The target is the CMP/dCMP-type deaminase domain of cytidine deaminase from Actinobacillus succinogenes, an enzyme family that converts cytidine to uridine. The binder is an antibody Fv, one heavy-chain and one light-chain variable domain. Structures and outcomes alike are computed estimates, and only experiments could confirm any effect on binding. Residues are numbered sequentially along each chain as shown.

Target: THADPLVQAAADAAEQAYAPYSRALSGVALQVGTQSITGRYAENAAFNPSFLPLQCALNYRRLSGLSDVPVSRIVMAESQGGLSHRSITEQLAHSYLGLEIEYFAL

Starting design: VH: EVQLVESGGSVVQPGRALRLSCAASGIILQFFGMYWVRQAPGKGLEWLGYIKDFDGRTYYADSVKGRFTISRDNSKNTLYLQMNSLRIEDTAVYYCAKDVDYLELFDHNDEVWGQGTTVTVSS VL: QSVLTQPRSVSGSPGQSVTISCTGTSSDVERYNFRSWYQQHPGKAPKFMIYDVSKRASGVPDRFSGSKSGNTASLIISGLQAEDEADYYCSSVTSDDTLVFGGGTQLTVL

Predicted structure:
């Protein structure tokens, strides 16, 4: 549990990630105006792309009609000891949003 | 612009090893599935193997399983094909390719191929 | 060992349409997940033309189209032009996590 609701949302998303092959759990939570939007890592089989949590969250923001509402925070939570999505997620956050992520270990 | 440049092709004797490289620019390789294909002189295309985006799982054609290994060095943005126990029938042009991106967030959706590097196995 | 059968050659006159077929040799229709078509001119690397059965790659004219029915994928080229003369390959992912190419089809224009 975390006092910050956005950190808690990211942690919850990470724990619900689908990573049957790598076991690398990660999730993000975005602050979009007054709302929060989450995304969780979804790993796929051969020949199909896996989805980073931030990709999922950004797509949901777009489909929800919130593309014009600024993202003010990006929180990422991630399991430890294996494959890390941190560096890739930082690059995506910078490229698409011009933001740094707030990173939390699970 | 996405570019893939293969290198390392040469003339080698049967039984030897050779490592091919595929240097990428314009993309971060880890975001994409990547694969190797070869084409023997006068023959069609033959898929050799695949490396998964992010987690790096690998898959191989039966014809090369156990002899060839695909790997990726994310810090150098480079894909490799290690070829061991080379045979005369491994003579071919070798291509690397970036798989199609099905996600709408990237500007570079198309599959991209390099121009190839030639391996000749002869005694 | 091609598990995808393509005709060895196909021909057509400028302005006409041709169809190049790509048929799985296994009777199990779920074995093949058809993906892409490639064009290859002599001495050149293959050029990515069609993906996801029917979607055109960037810059590919709309006279190139793809479809599938059952165990067969098809590349249709309408309004044939001289530069369409090339070899064409289909590809599919198989149920055992491999990718296979068809044997290739030589298209002759005129």

In the starting model, the binder sits on a target surface made of the loop stretch from Y41 to L52 and nearby helix residues such as Q55, I88 and Q91. The heavy chain does most of the work. In its first CDR, I28, Q30 and F31 lie against target Q91, L52 and I88. In its second, Y50 packs on target F47, K52 bonds to S50 and the backbone of N48, D53 bonds to the backbone of S50, F54 covers S50, L52 and I88, and R57 packs on Y21 while bonding to the backbone of N44. D55 sits close to target E43, two negative charges side by side. In the third, L103 and L105 meet target F51 and Q55, and E104 forms a salt bridge with R62. Light-chain R35, V93 and L99 gather around target F47. This design is the first baseline.

The first mutant carries light-chain V93W. V93 sits in the third light-chain CDR, where its small side chain packs on target F47. Within the binder, the V93W change is predicted to decrease its affinity for the target, by a large margin. The model finds no trustworthy placement, so there are no new contacts to read. Tryptophan is far bulkier than valine and may not fit against F47. The baseline stays as it was.

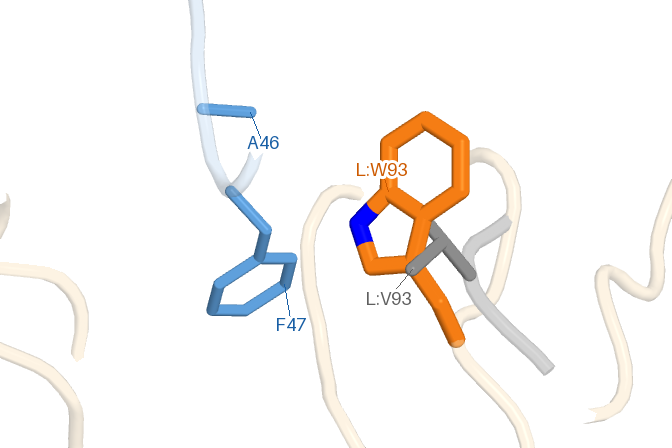
Light-chain V93W near target A46 and F47, with the old side chain gray, the new one orange and the target's residues blue. In every panel, a dashed line is a polar contact in that particular model; some don't hold up in repeat predictions, and the text doesn't count them.

The next mutant joins heavy-chain F31Y with light-chain T98R. F31, in the first heavy-chain CDR, packs on target L52 and I88; T98, in the third light-chain CDR, only grazes F47. F31Y/T98R appears beneficial to binding in the prediction, a plain gain. Y31 still packs on I88 and now hydrogen-bonds to its backbone, while R98 touches F47 as lightly as T98 did. Heavy-chain F106 gains packing on I88, but Q30 loses its hold there and F54 leaves S50. Contacts move both ways and do not show which substitution matters. Both are carried forward in the new baseline.

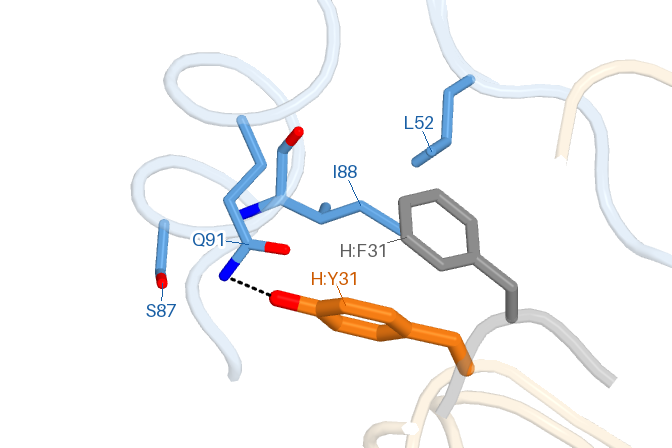
Heavy-chain F31Y with target L52, S87, I88 and Q91.

This mutant pairs heavy-chain Y59I with heavy-chain D101F. Y59, in the second CDR, packs on target A46; D101, in the third, makes only slight contact with P49. Record — substitution set Y59I/D101F; standing against the baseline: predicted to underperform it by far. No dependable pose emerges. One substitution removes an aromatic ring and its hydroxyl, the other swaps a charge for a large hydrophobic ring; either could be disruptive, and the pair cannot say which. The baseline is unchanged.

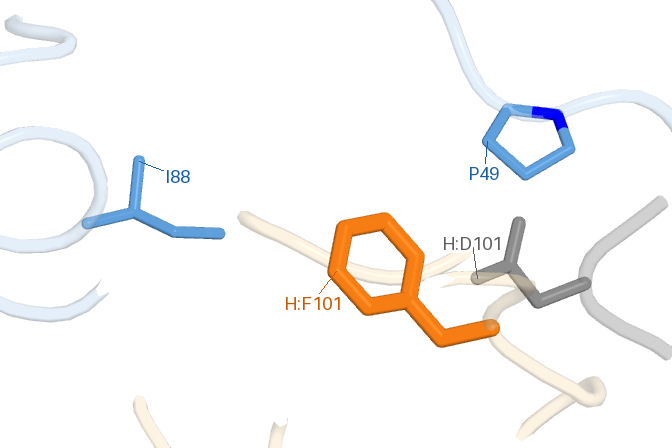
Heavy-chain D101F with target P49 and I88.

Here heavy-chain Y31H is combined with heavy-chain D99P. Y31 packs on target I88 and bonds to its backbone, and D99, in the third CDR, brushes F47. Bottom line on Y31H/D99P: much poorer binding is predicted. The interface is not modelled with any confidence. Proline restricts the backbone and may reshape the loop, while histidine offers a smaller, more polar ring than tyrosine; the two effects remain tangled. The baseline is kept.

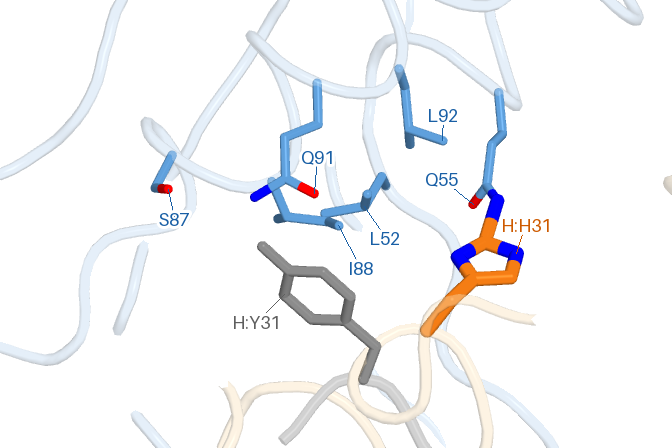
Heavy-chain Y31H with target L52, Q55, S87, I88, Q91 and L92.

The next mutant has heavy-chain I28T and heavy-chain Y50W. I28, in the first CDR, has only marginal contact with target Q91 in this baseline, whereas Y50, in the second, packs on F47. Within the binder, the I28T/Y50W change is predicted to decrease its affinity for the target severely. Again there is no reliable pose to inspect. Tryptophan's greater bulk may crowd the surface around F47, but threonine's smaller, more polar side chain is present too, so the cause is unresolved. Neither substitution is retained.

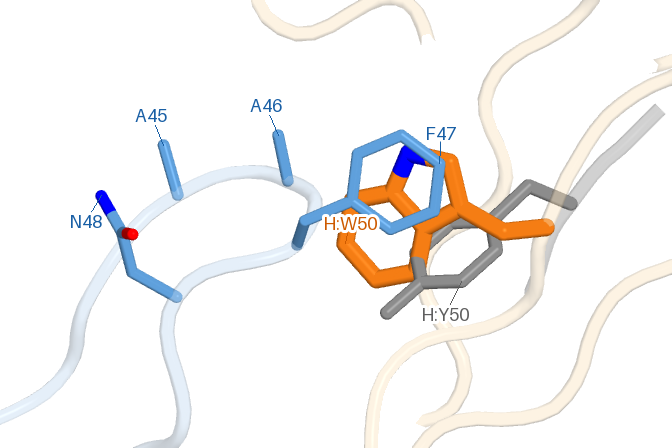
Heavy-chain Y50W with target A45, A46, F47 and N48.

This mutant carries heavy-chain L103V alone. L103, in the third CDR, packs on target P49 and F51. L103V appears inconsequential for binding, as far as the prediction can tell. V103 makes only faint contact with Q55, and heavy-chain Y31 loses its bond to the backbone of I88. Valine is shorter than leucine, so less packing is unsurprising; the level outcome suggests that this packing contributes little. The baseline keeps L103.

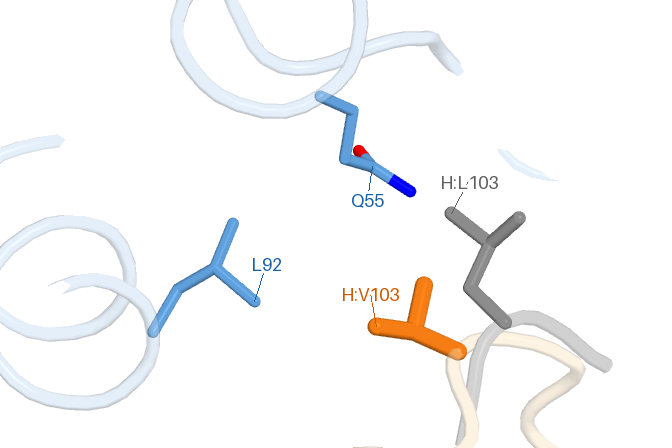
Heavy-chain L103V with target Q55 and L92, the old binder laid onto the new pose.

Now heavy-chain Y31L is joined with heavy-chain K52G. Y31 packs on target I88 and bonds to its backbone; K52, in the second CDR, packs on A46 and bonds to S50 and the backbone of N48. Record — substitution set Y31L/K52G; standing against the baseline: predicted to underperform it heavily. The model offers no firm placement. Glycine has no side chain with which to replace lysine's bonds, a likely handicap, though the loss of the aromatic ring at 31 may also contribute. The baseline stands.

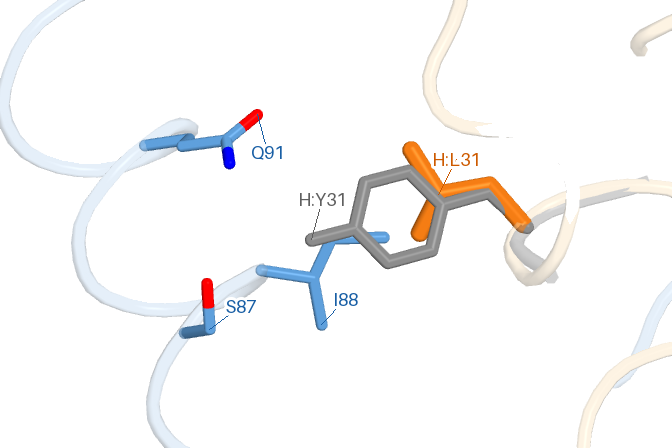
Heavy-chain Y31L with target S87, I88 and Q91, the variant laid onto the earlier design's pose.

The next mutant combines heavy-chain D53N with heavy-chain L105F. D53, in the second CDR, bonds to target S50, including its backbone. L105, in the third, packs on Q55, and its own backbone bonds to Y96. Bottom line on D53N/L105F: improved binding is predicted, a plain step up. N53 keeps a bond to the S50 backbone and packs on P49 and S50, while F105 spreads over Q55, L58, L92 and Y96. Elsewhere, K52 trades its S50 bond for one to the N44 backbone, Y31 adds a bond to the L92 backbone, and Q30 returns to I88, but F106 leaves I88 and light-chain R35 loses its bond to the F47 backbone. The larger aromatic ring at 105 probably helps, though the pair does not isolate it. Both substitutions enter the new baseline.

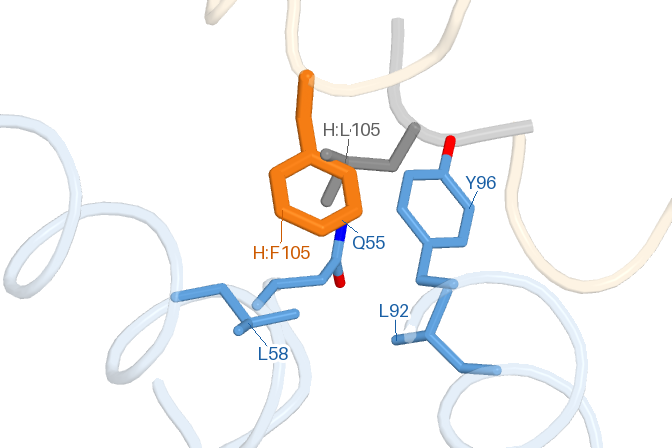
Heavy-chain L105F with target Q55, L58, L92 and Y96.

This mutant has heavy-chain Y31F. Y31 packs on target I88 and bonds to the backbones of I88 and L92. Within the binder, the Y31F change is not predicted to alter its affinity for the target noticeably. F31 packs on I88 and L92 without the hydrogen bonds, and K52 loses its bond to the N44 backbone. Phenylalanine lacks the hydroxyl but keeps the ring, which suggests that the ring's packing counts for more here. The baseline retains Y31.

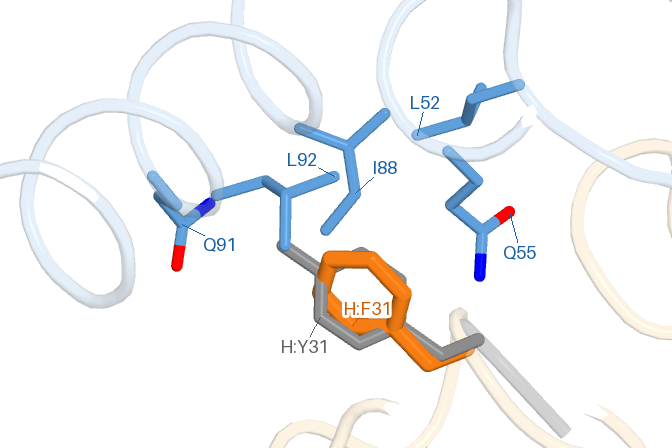
Heavy-chain Y31F with target L52, Q55, I88, Q91 and L92.

Heavy-chain D55E comes next. D55, in the second CDR, lies near target E43, like charge facing like charge. D55E appears detrimental to binding in the prediction, a plain loss. E55 packs on E43 and gains a bond to S50, while Y31 loses its bond to the L92 backbone and K52 its packing on A45. The longer acid may press its negative charge against E43, offsetting the new bond. The baseline keeps D55.

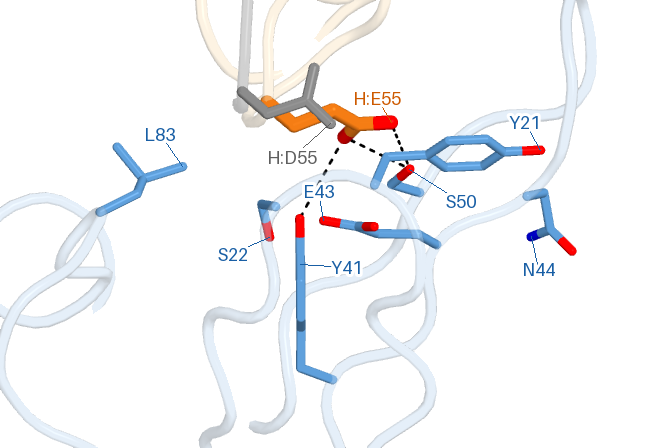
Heavy-chain D55E with target Y21, S22, Y41, E43, N44, S50 and L83.

The following mutant carries heavy-chain R57I. R57, in the second CDR, packs on target Y21 and bonds to the backbone of N44. Record — substitution set R57I; standing against the baseline: predicted to underperform it by a wide gap. No credible pose results. Isoleucine's side chain has neither charge nor hydrogen-bonding groups, so it cannot replace arginine's bond to N44. R57 remains in the baseline.

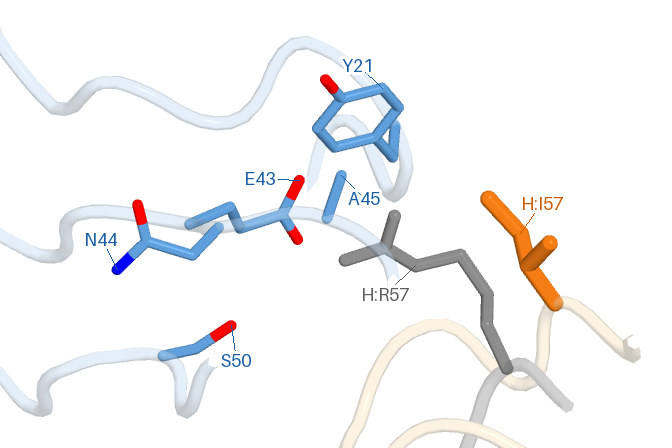
Heavy-chain R57I with target Y21, E43, N44, A45 and S50.

This mutant joins heavy-chain R57K with light-chain R35E. R57 has the same contacts with target Y21 and N44, while R35, in the first light-chain CDR, has only a slight touch on F47 in this baseline. Bottom line on R57K/R35E: far poorer binding is predicted. The binder's placement is left uncertain. Lysine preserves the positive charge at 57 but not arginine's larger head group, and glutamate reverses the charge at 35; the blame cannot be divided. The baseline does not change.

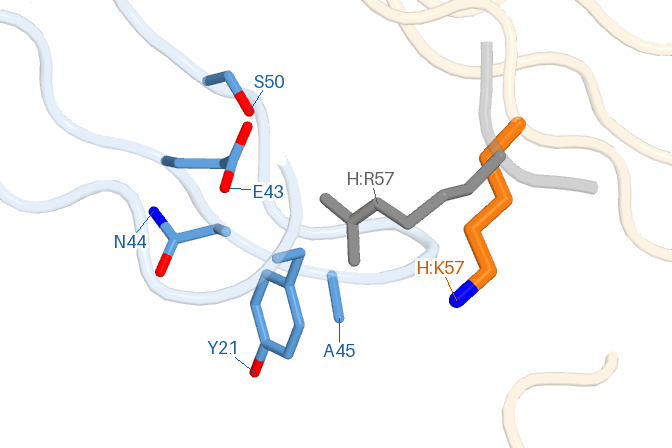
Heavy-chain R57K with target Y21, E43, N44, A45 and S50.

Heavy-chain F54Y is tried alone. F54, in the second CDR, packs on target S50, F51, L52 and I88. Within the binder, the F54Y change is predicted to increase its affinity for the target, a plain gain. Y54 holds all that packing, extends it to Q55 and adds a hydrogen bond to Q55. L103 regains P49, while Y31 gives up its bond to the I88 backbone. Tyrosine keeps the ring and adds a hydroxyl, which likely suits a site with both greasy and polar residues. Y54 joins the baseline.

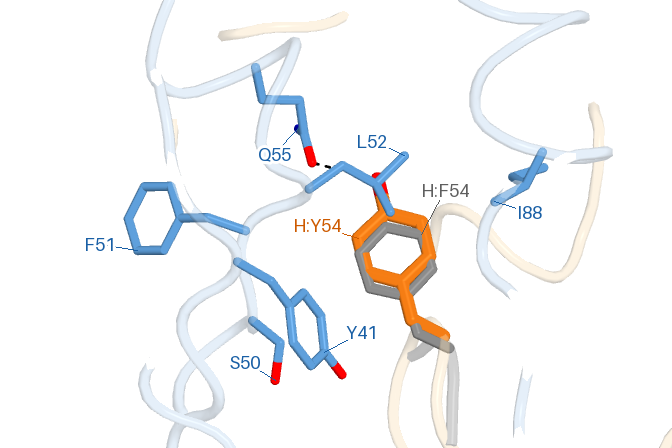
Heavy-chain F54Y with target Y41, S50, F51, L52, Q55 and I88.

The next mutant pairs heavy-chain Y50S with heavy-chain Y54R. Y50 packs on target F47; Y54 packs on S50, F51, L52, Q55 and I88 and bonds to Q55. Y50S/Y54R appears strongly detrimental to binding in the prediction. No pose can be trusted. Both substitutions remove an aromatic ring from the second CDR, a probable weakness, but their separate shares are unknown. The baseline holds.

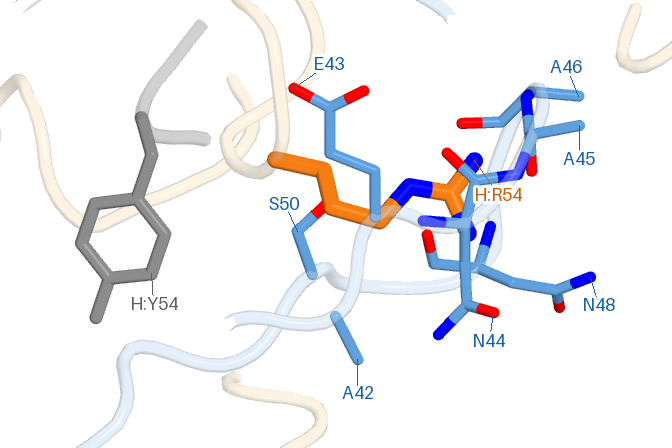
Heavy-chain Y54R with target A42, E43, N44, A45, A46, N48 and S50, the variant laid onto the earlier design's pose.

This mutant has heavy-chain F105I. F105 packs on target Q55, L58, L92 and Y96. Record — substitution set F105I; standing against the baseline: predicted to underperform it, plainly but not drastically. I105 packs on N59 instead; E104 gains a salt bridge with R62, while L103 leaves P49 and F106 leaves Y96. Isoleucine lacks the broad aromatic face, and the salt bridge does not appear to compensate. F105 stays.

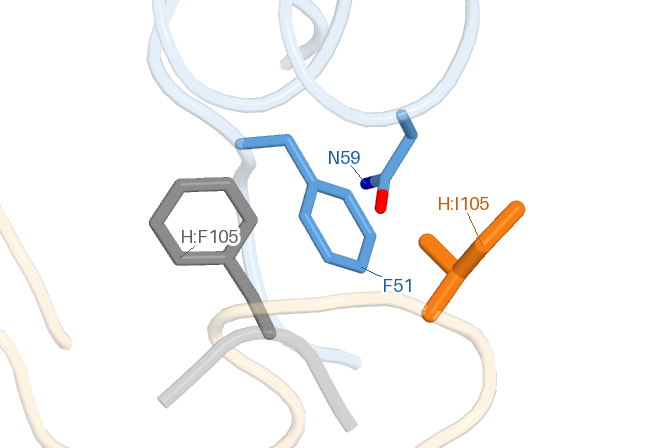
Heavy-chain F105I with target F51 and N59, the old binder laid onto the new pose.

The overall best is therefore the F54Y mutant, which carries heavy-chain F31Y, D53N, F54Y and L105F with light-chain T98R. It is predicted to bind far better than the starting design, through a confidently modelled interface.

Final design: VH: EVQLVESGGSVVQPGRALRLSCAASGIILQYFGMYWVRQAPGKGLEWLGYIKNYDGRTYYADSVKGRFTISRDNSKNTLYLQMNSLRIEDTAVYYCAKDVDYLEFFDHNDEVWGQGTTVTVSS VL: QSVLTQPRSVSGSPGQSVTISCTGTSSDVERYNFRSWYQQHPGKAPKFMIYDVSKRASGVPDRFSGSKSGNTASLIISGLQAEDEADYYCSSVTSDDRLVFGGGTQLTVL

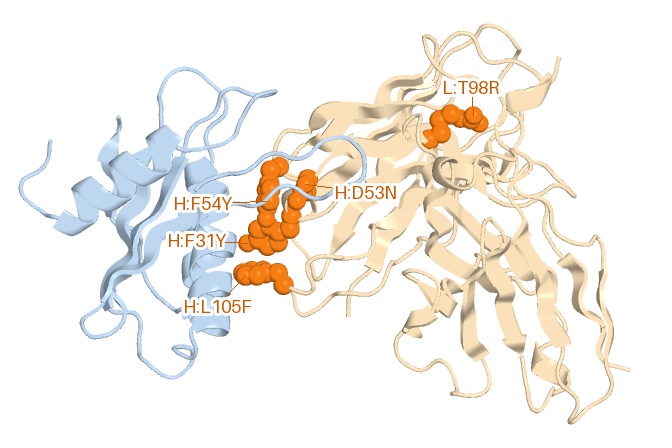
The whole final complex, target pale blue and binder pale orange, with side chains that differ from the start shown as orange spheres.

For this target, the predictions favor a heavy-chain-led interface. Position 54 wants an aromatic side chain, preferably tyrosine, to cover target S50 through Q55 and I88 while bonding to Q55. Position 105 favors phenylalanine over isoleucine against Q55, L58, L92 and Y96. Position 31 accepts tyrosine or phenylalanine equally well against I88 and L92; histidine and leucine fare badly there, but only in company with other substitutions.

Arginine at 57 is best kept for Y21 and the N44 backbone: isoleucine alone is strongly disfavored, and lysine is doubtful because it was tested only alongside R35E. Near E43, aspartate is preferred to the longer glutamate, and added negative charge is best avoided. Around F47, light-chain V93 should stay small, at least not tryptophan, and heavy-chain Y50 is a sensible residue to preserve, though its substitutions were never isolated. The same caution covers K52, which reaches several backbone groups in the loop from N44 to N48, and Y59, which meets A46. Asparagine at 53 fits beside P49 and S50, but its own share of the gain is unknown, as is that of light-chain R98. Position 103 is more forgiving, with leucine and valine predicted to perform alike.